Q: What surface of the bacterial HicA family toxin, from a type II toxin-antitoxin system, does this antibody Fv cover?

Target: MARLPVCSGEEAVRAFVRAGWQLARQKGSHLSLTKPGNPNVLTVPLHRELDRGLLRALIRKAGLTVEEFEKLLR

Starting binder: VH: QVQLVESGGGVVQPGRSLRLSCAASGFTVSKFNIHWVRQAPGKGLEWVALIHYIAEQKYYADSVKGRFTISRDNSKNTVYLQVNTLRAEDTALYYCARLVDGDGEDSPYLLEYWGQGTLVTVSS VL: QSVLTQPPSVSAAPGQMVTISCSGSSSNLDDESVSWYQHLPGTAPKLLIYDNDKRASGIPDRFSGSKSGTSVTLGITGLQTGDEADYYCGTKQSGKPSRVFGGGTKLTVL

A: It covers a helix bearing E10, V13 and V17, and a strand running from L23 to K27. Structures and binding outcomes here are computed, not measured. Binder residues carry H: or L: and are numbered sequentially along each chain; target residues have no prefix.

Q: L:E32 grazes R25. Suppose L:E32D were present. Would the binder be poorer?

A: No, it is predicted to be about as good. The shorter acid yields no reliable pose to interpret, and the parent sequence stays.

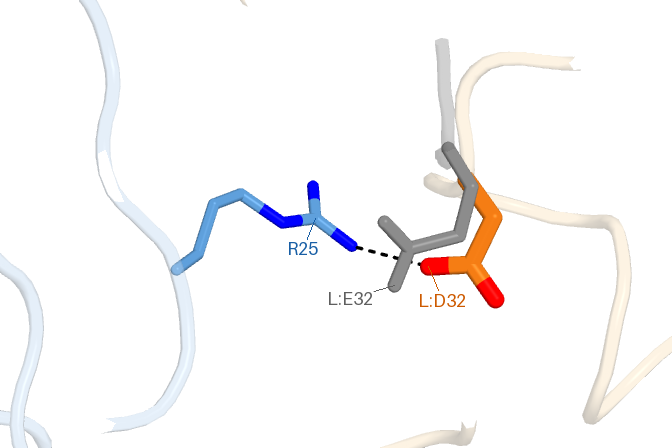
L:E32D beside R25, with the old side chain gray, the new one orange and target residues blue. In every panel, a dashed line is a polar contact in that particular model; the description keeps to bonds found in a majority of the models.

Q: H:A55 packs against V17, and H:Y59 hydrogen-bonds to the L23 backbone. Any penalty from H:A55Y + H:Y59I?

A: Yes, a predicted penalty, so both are dropped. The pose is uncertain. Isoleucine cannot make that hydrogen bond, but either mutation could be responsible.

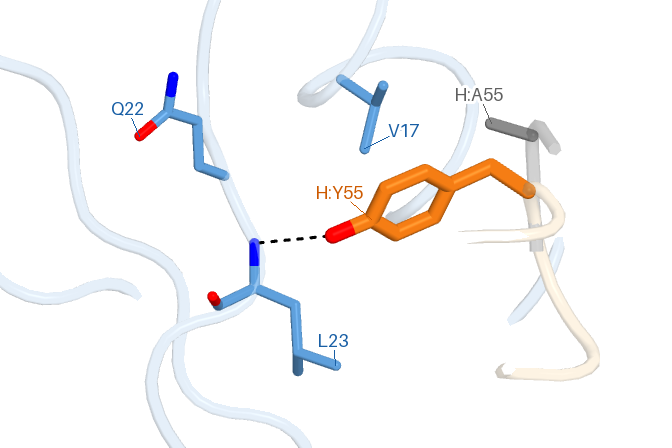
H:A55Y with V17, Q22 and L23.

Q: L:P97 only brushes L23 and A24. What does L:P97F do to target engagement?

A: It probably strengthens it, and this candidate becomes the parent sequence. The ring lies against L23, A24, R25, Q26 and L31, apparently covering surface that proline cannot reach. H:H52 and L:K92 gain hydrogen bonds to Q26, while H:Q57 leaves V17.

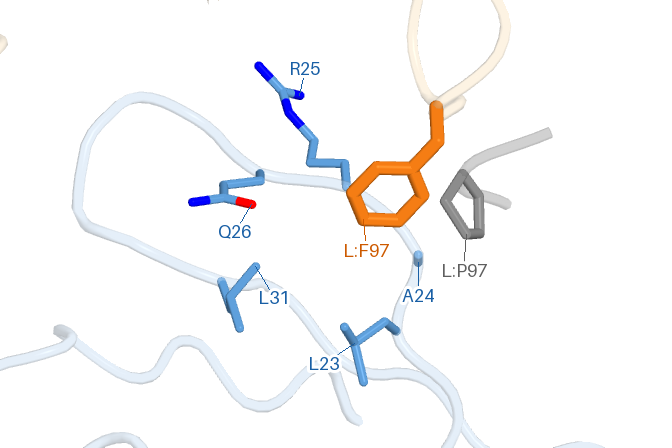
L:P97F with L23 through Q26 and L31.

Q: H:A55 now sits at the fringe of R14 and V17. Would H:A55M disrupt binding?

A: No, predicted binding looks undisturbed. Methionine packs against both without a clear benefit and is not kept.

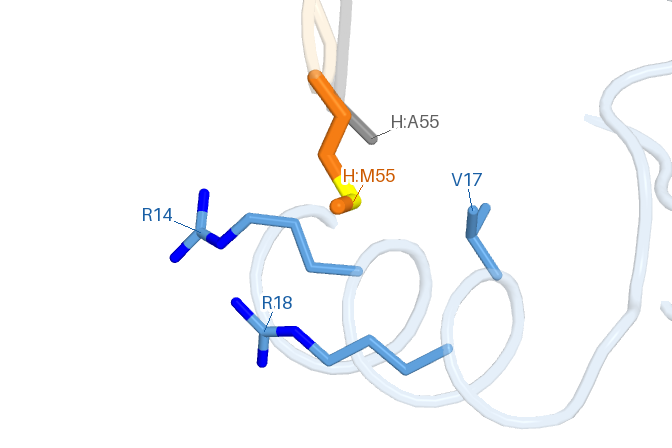
H:A55M with R14, V17 and R18.

Q: L:K96 grazes A24. Would L:K96E make a poorer binder?

A: No, it is modelled as about equal and left out. Glutamate also just grazes A24, suggesting charge matters little here.

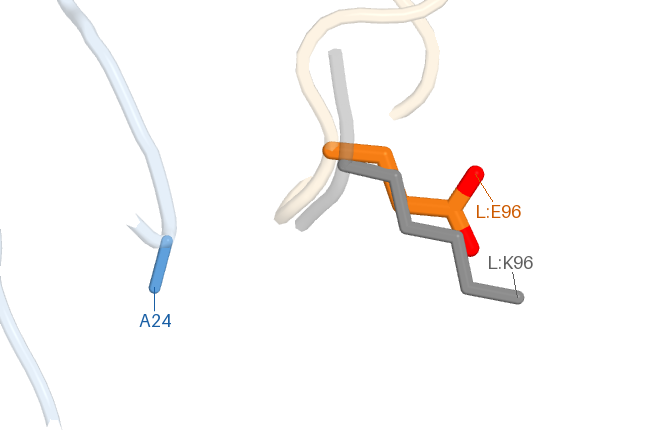
L:K96E beside A24.

Q: Any penalty from L:K96Y at that same light contact with A24?

A: None is predicted, and no bonus. Tyrosine merely brushes R25, so this position seems peripheral. Lysine stays.

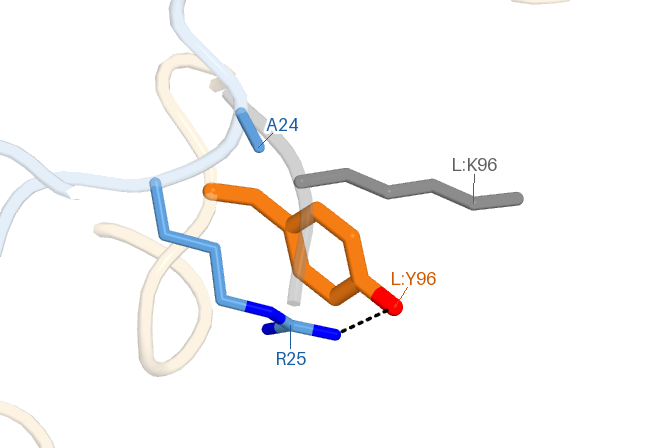
L:K96Y with A24 and R25.

Q: H:Y53 skims E10, R14, Q26 and L46, and L:K92 hydrogen-bonds to the Q26 backbone. What follows from H:Y53Q + L:K92F?

A: Probably stronger engagement, and both are kept. H:Q53 makes a backbone hydrogen bond to R14, and L:F92 packs against Q26. Salt bridges join H:K31 to E10 and L:E32 to K27, and H:I54 reaches L23, though H:Y59 loses its bond there. Removing a lysine near the basic R25 and K27 may help, but neither mutation is isolated.

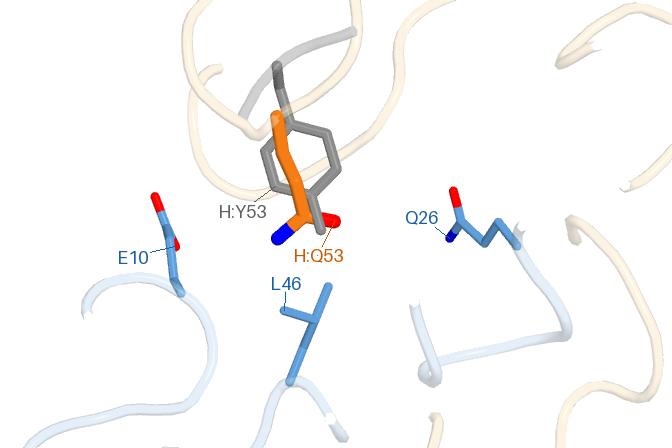
H:Y53Q with E10, Q26 and L46.

Q: H:A55 barely reaches R14, and H:Y109 has no stable target contact. Would H:A55M + H:Y109D disrupt binding?

A: No, the pair enhances predicted binding and joins the parent sequence. H:M55 packs against R14 and V17, while H:D109 makes no lasting contact. H:E105 takes over hydrogen bonding to S29 from H:D106, and the H:K31 salt bridge goes. Methionine alone was neutral in an earlier background, so the credit remains unassigned.

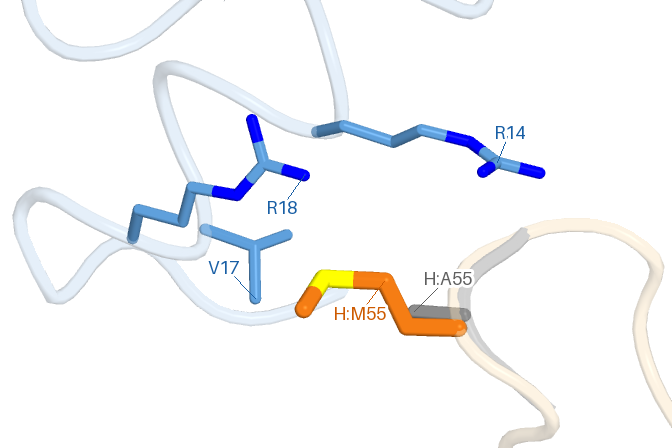
H:A55M with R14, V17 and R18.

Q: H:K31 grazes E10, and L:F97 covers L23 through Q26 and L31. Suppose H:K31Y + L:F97Y were present. A poorer binder?

A: Yes, far poorer by prediction, and both are discarded. No dependable pose emerges. A hydroxyl might sit badly against the leucines, or losing positive charge near E10 might hurt.

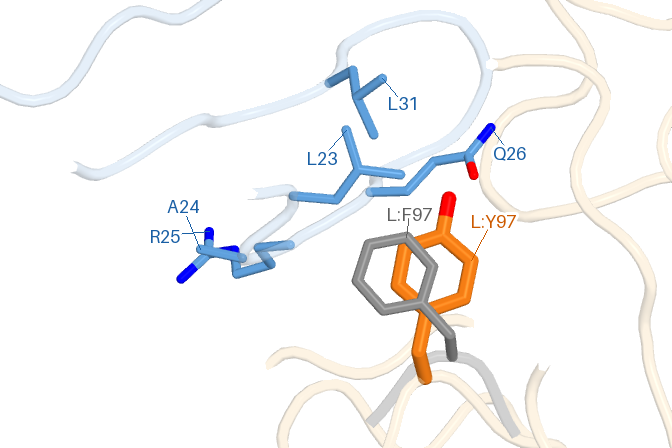
L:F97Y, laid onto the earlier pose, with L23 through Q26 and L31.

Q: L:R99 has no steady contact with the target. Any penalty from L:R99W?

A: None; it is a predicted bonus and is carried forward. Tryptophan makes no steady contact either, so contacts do not explain the gain.

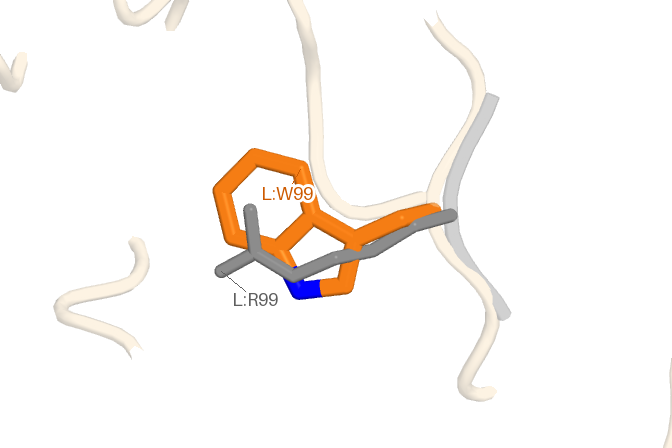
L:R99W, with no target residue near enough to draw.

Q: L:F97 rests on L23 through Q26 and L31. How does L:F97M affect engagement?

A: It probably weakens it, so phenylalanine stays. Methionine holds L23, R25 and Q26 but loses A24 and L31, suggesting that a broad ring fills this patch better than a flexible chain.

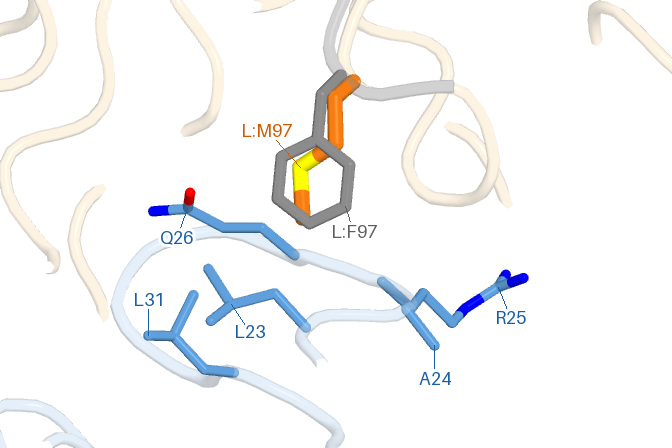
L:F97M with L23 through Q26 and L31.

Q: H:G102 brushes G28, and L:F92 packs against Q26. Would H:G102K + L:F92M disrupt binding?

A: Yes, severely in the prediction, and neither is kept. H:K102 finds no stable partner, and L:M92 touches R25 and Q26. The binder shifts, gaining light-chain bonds to R25 while H:H52, H:I54 and H:D106 lose packing on L31, L23 and S29, respectively. Losing either glycine's flexibility or the ring could be the cause.

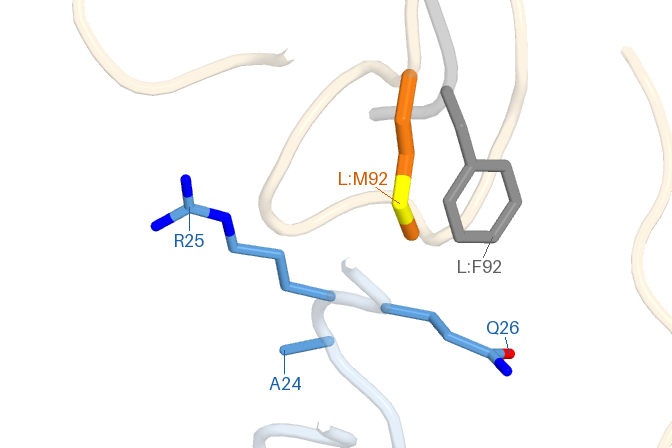
L:F92M with A24, R25 and Q26, the old binder laid onto the new pose.

Q: H:I54 packs against E10, V13 and L23. Would H:I54V leave a poorer binder?

A: No, it is expected to be about as good, and isoleucine stays. Valine retains only V13, while H:E105 gains a hydrogen bond to H47, which may compensate.

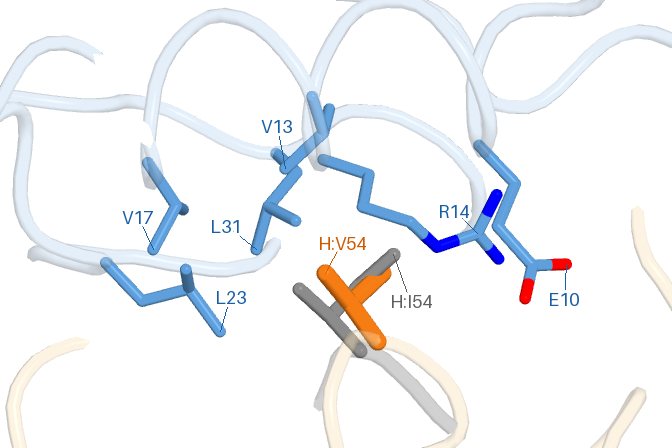
H:I54V with E10, V13, R14, V17, L23 and L31.

Q: H:Q53 now hydrogen-bonds to E10, and L:F92 rests on Q26. Any penalty from H:Q53Y + L:F92Q?

A: Yes, a large predicted one, so both are dropped. Tyrosine only skims E10, R14 and L46. L:Q92 packs against R25 and Q26 and bonds to the Q26 backbone. Again, light-chain bonds to R25 appear while packing on L23 and S29 is lost. Both candidates replacing L:F92 fare badly, hinting that its ring matters, though each carries another mutation.

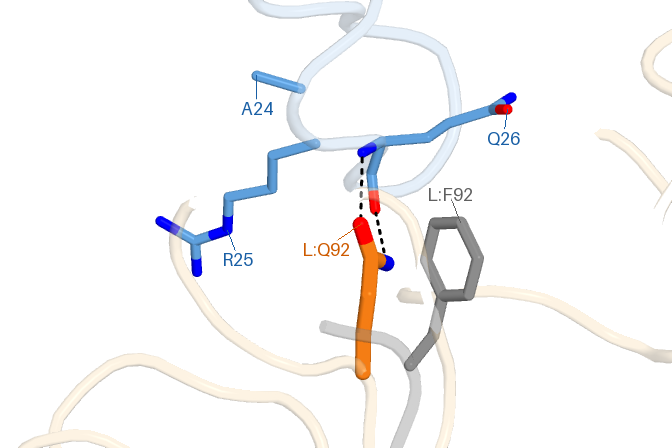
L:F92Q with A24, R25 and Q26, the old binder laid onto the new pose.

Q: H:D101 grazes Q26 and G28. What does H:D101E mean for engagement?

A: Probably no change, and it is not adopted. A backbone-to-backbone hydrogen bond forms with G28, perhaps offset by H:D106 losing its packing on S29.

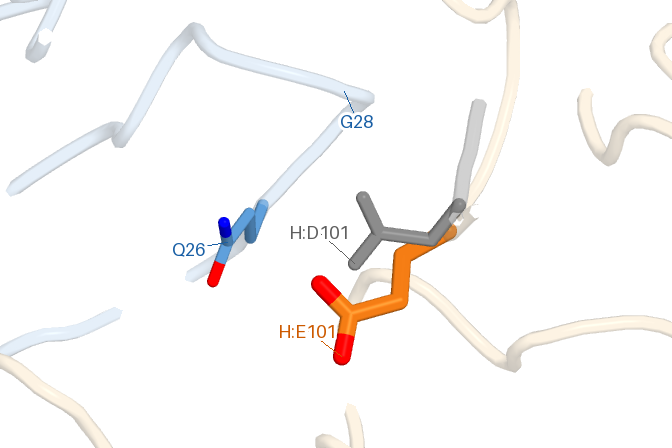
H:D101E with Q26 and G28.

Q: H:I54 touches E10, V13 and L23, while H:D106 packs against and hydrogen-bonds to S29. Would H:I54F + H:D106N disrupt binding?

A: Yes, predicted binding suffers, and the parent sequence stands. Phenylalanine touches E10, V13, R14, L31 and L46 but leaves L23. H:N106 lets go of S29, and H:M55 loses R14. Crowding from the ring or the missing charge could be responsible.

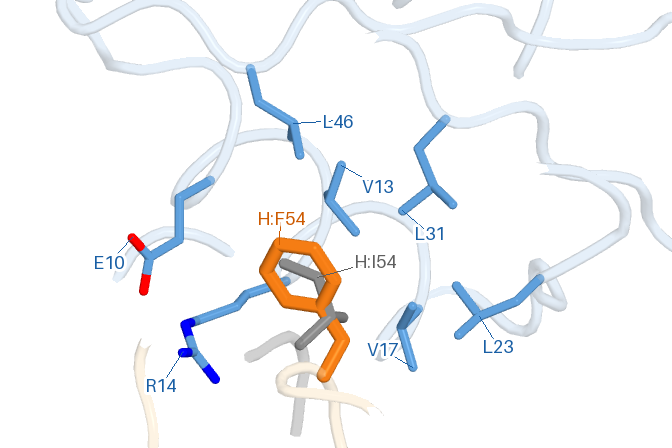
H:I54F with E10, V13, R14, V17, L23, L31 and L46.

Q: H:K31 barely reaches E10. Suppose H:K31R were present. Would the binder be poorer?

A: No, predicted binding is about the same, so lysine stays. Arginine forms a salt bridge with E10, possibly too exposed to water to add much.

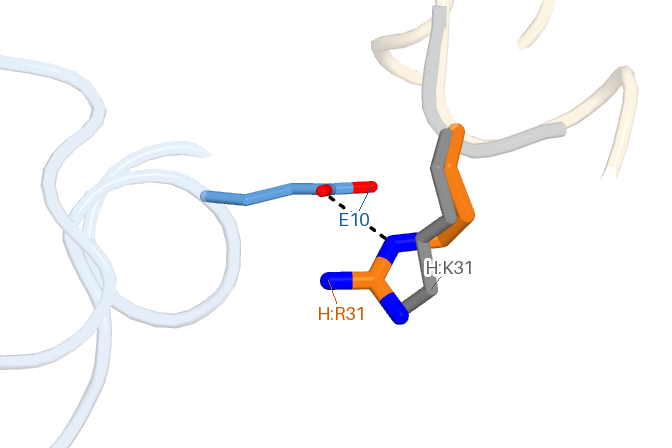
H:K31R beside E10.

Q: Which design comes out best?

A: The one carrying H:Y53Q + H:A55M + H:Y109D + L:K92F + L:P97F + L:R99W. It is predicted to bind far better than the start, with a confidently modelled interface.

Final binder: VH: QVQLVESGGGVVQPGRSLRLSCAASGFTVSKFNIHWVRQAPGKGLEWVALIHQIMEQKYYADSVKGRFTISRDNSKNTVYLQVNTLRAEDTALYYCARLVDGDGEDSPDLLEYWGQGTLVTVSS VL: QSVLTQPPSVSAAPGQMVTISCSGSSSNLDDESVSWYQHLPGTAPKLLIYDNDKRASGIPDRFSGSKSGTSVTLGITGLQTGDEADYYCGTFQSGKFSWVFGGGTKLTVL

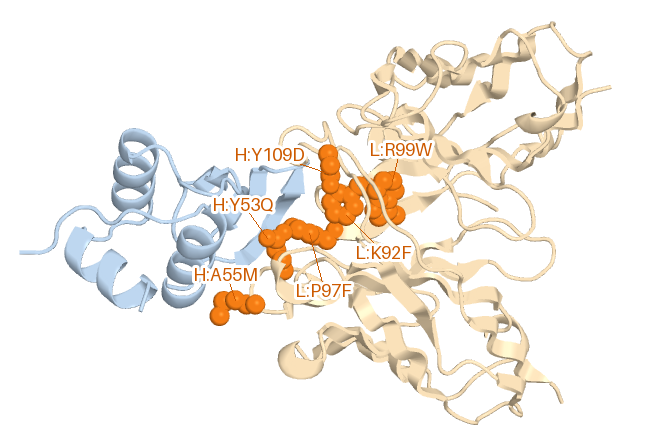
The final complex, with the target pale blue, the binder pale orange and mutated side chains as orange spheres.

Q: What does this target want from a binder?

A: The predictions favor aromatic packing along the strand, most clearly phenylalanine at L:97, reaching from L23 to L31, and more tentatively at L:92, against Q26. On the helix, they favor aliphatic side chains at H:54 and H:55 over V13, R14 and V17, with glutamine at H:53 bonding to E10. Polar partners complete the modelled interface: H:N33 and H:H52 for Q26, L:S94 for R25, L:D31 for K27, and the acids H:E105 and H:D106 for S29. Tryptophan at L:99 is favored without direct contact.

The predictions argue against methionine at L:97. Less certainly, since these come in pairs, they discourage replacing L:F92, H:G102 or H:D106, or putting aromatic rings at H:31 and H:53 through H:55, or tyrosine at L:97. A new hydrogen bond or salt bridge at the rim does not by itself promise better predicted binding.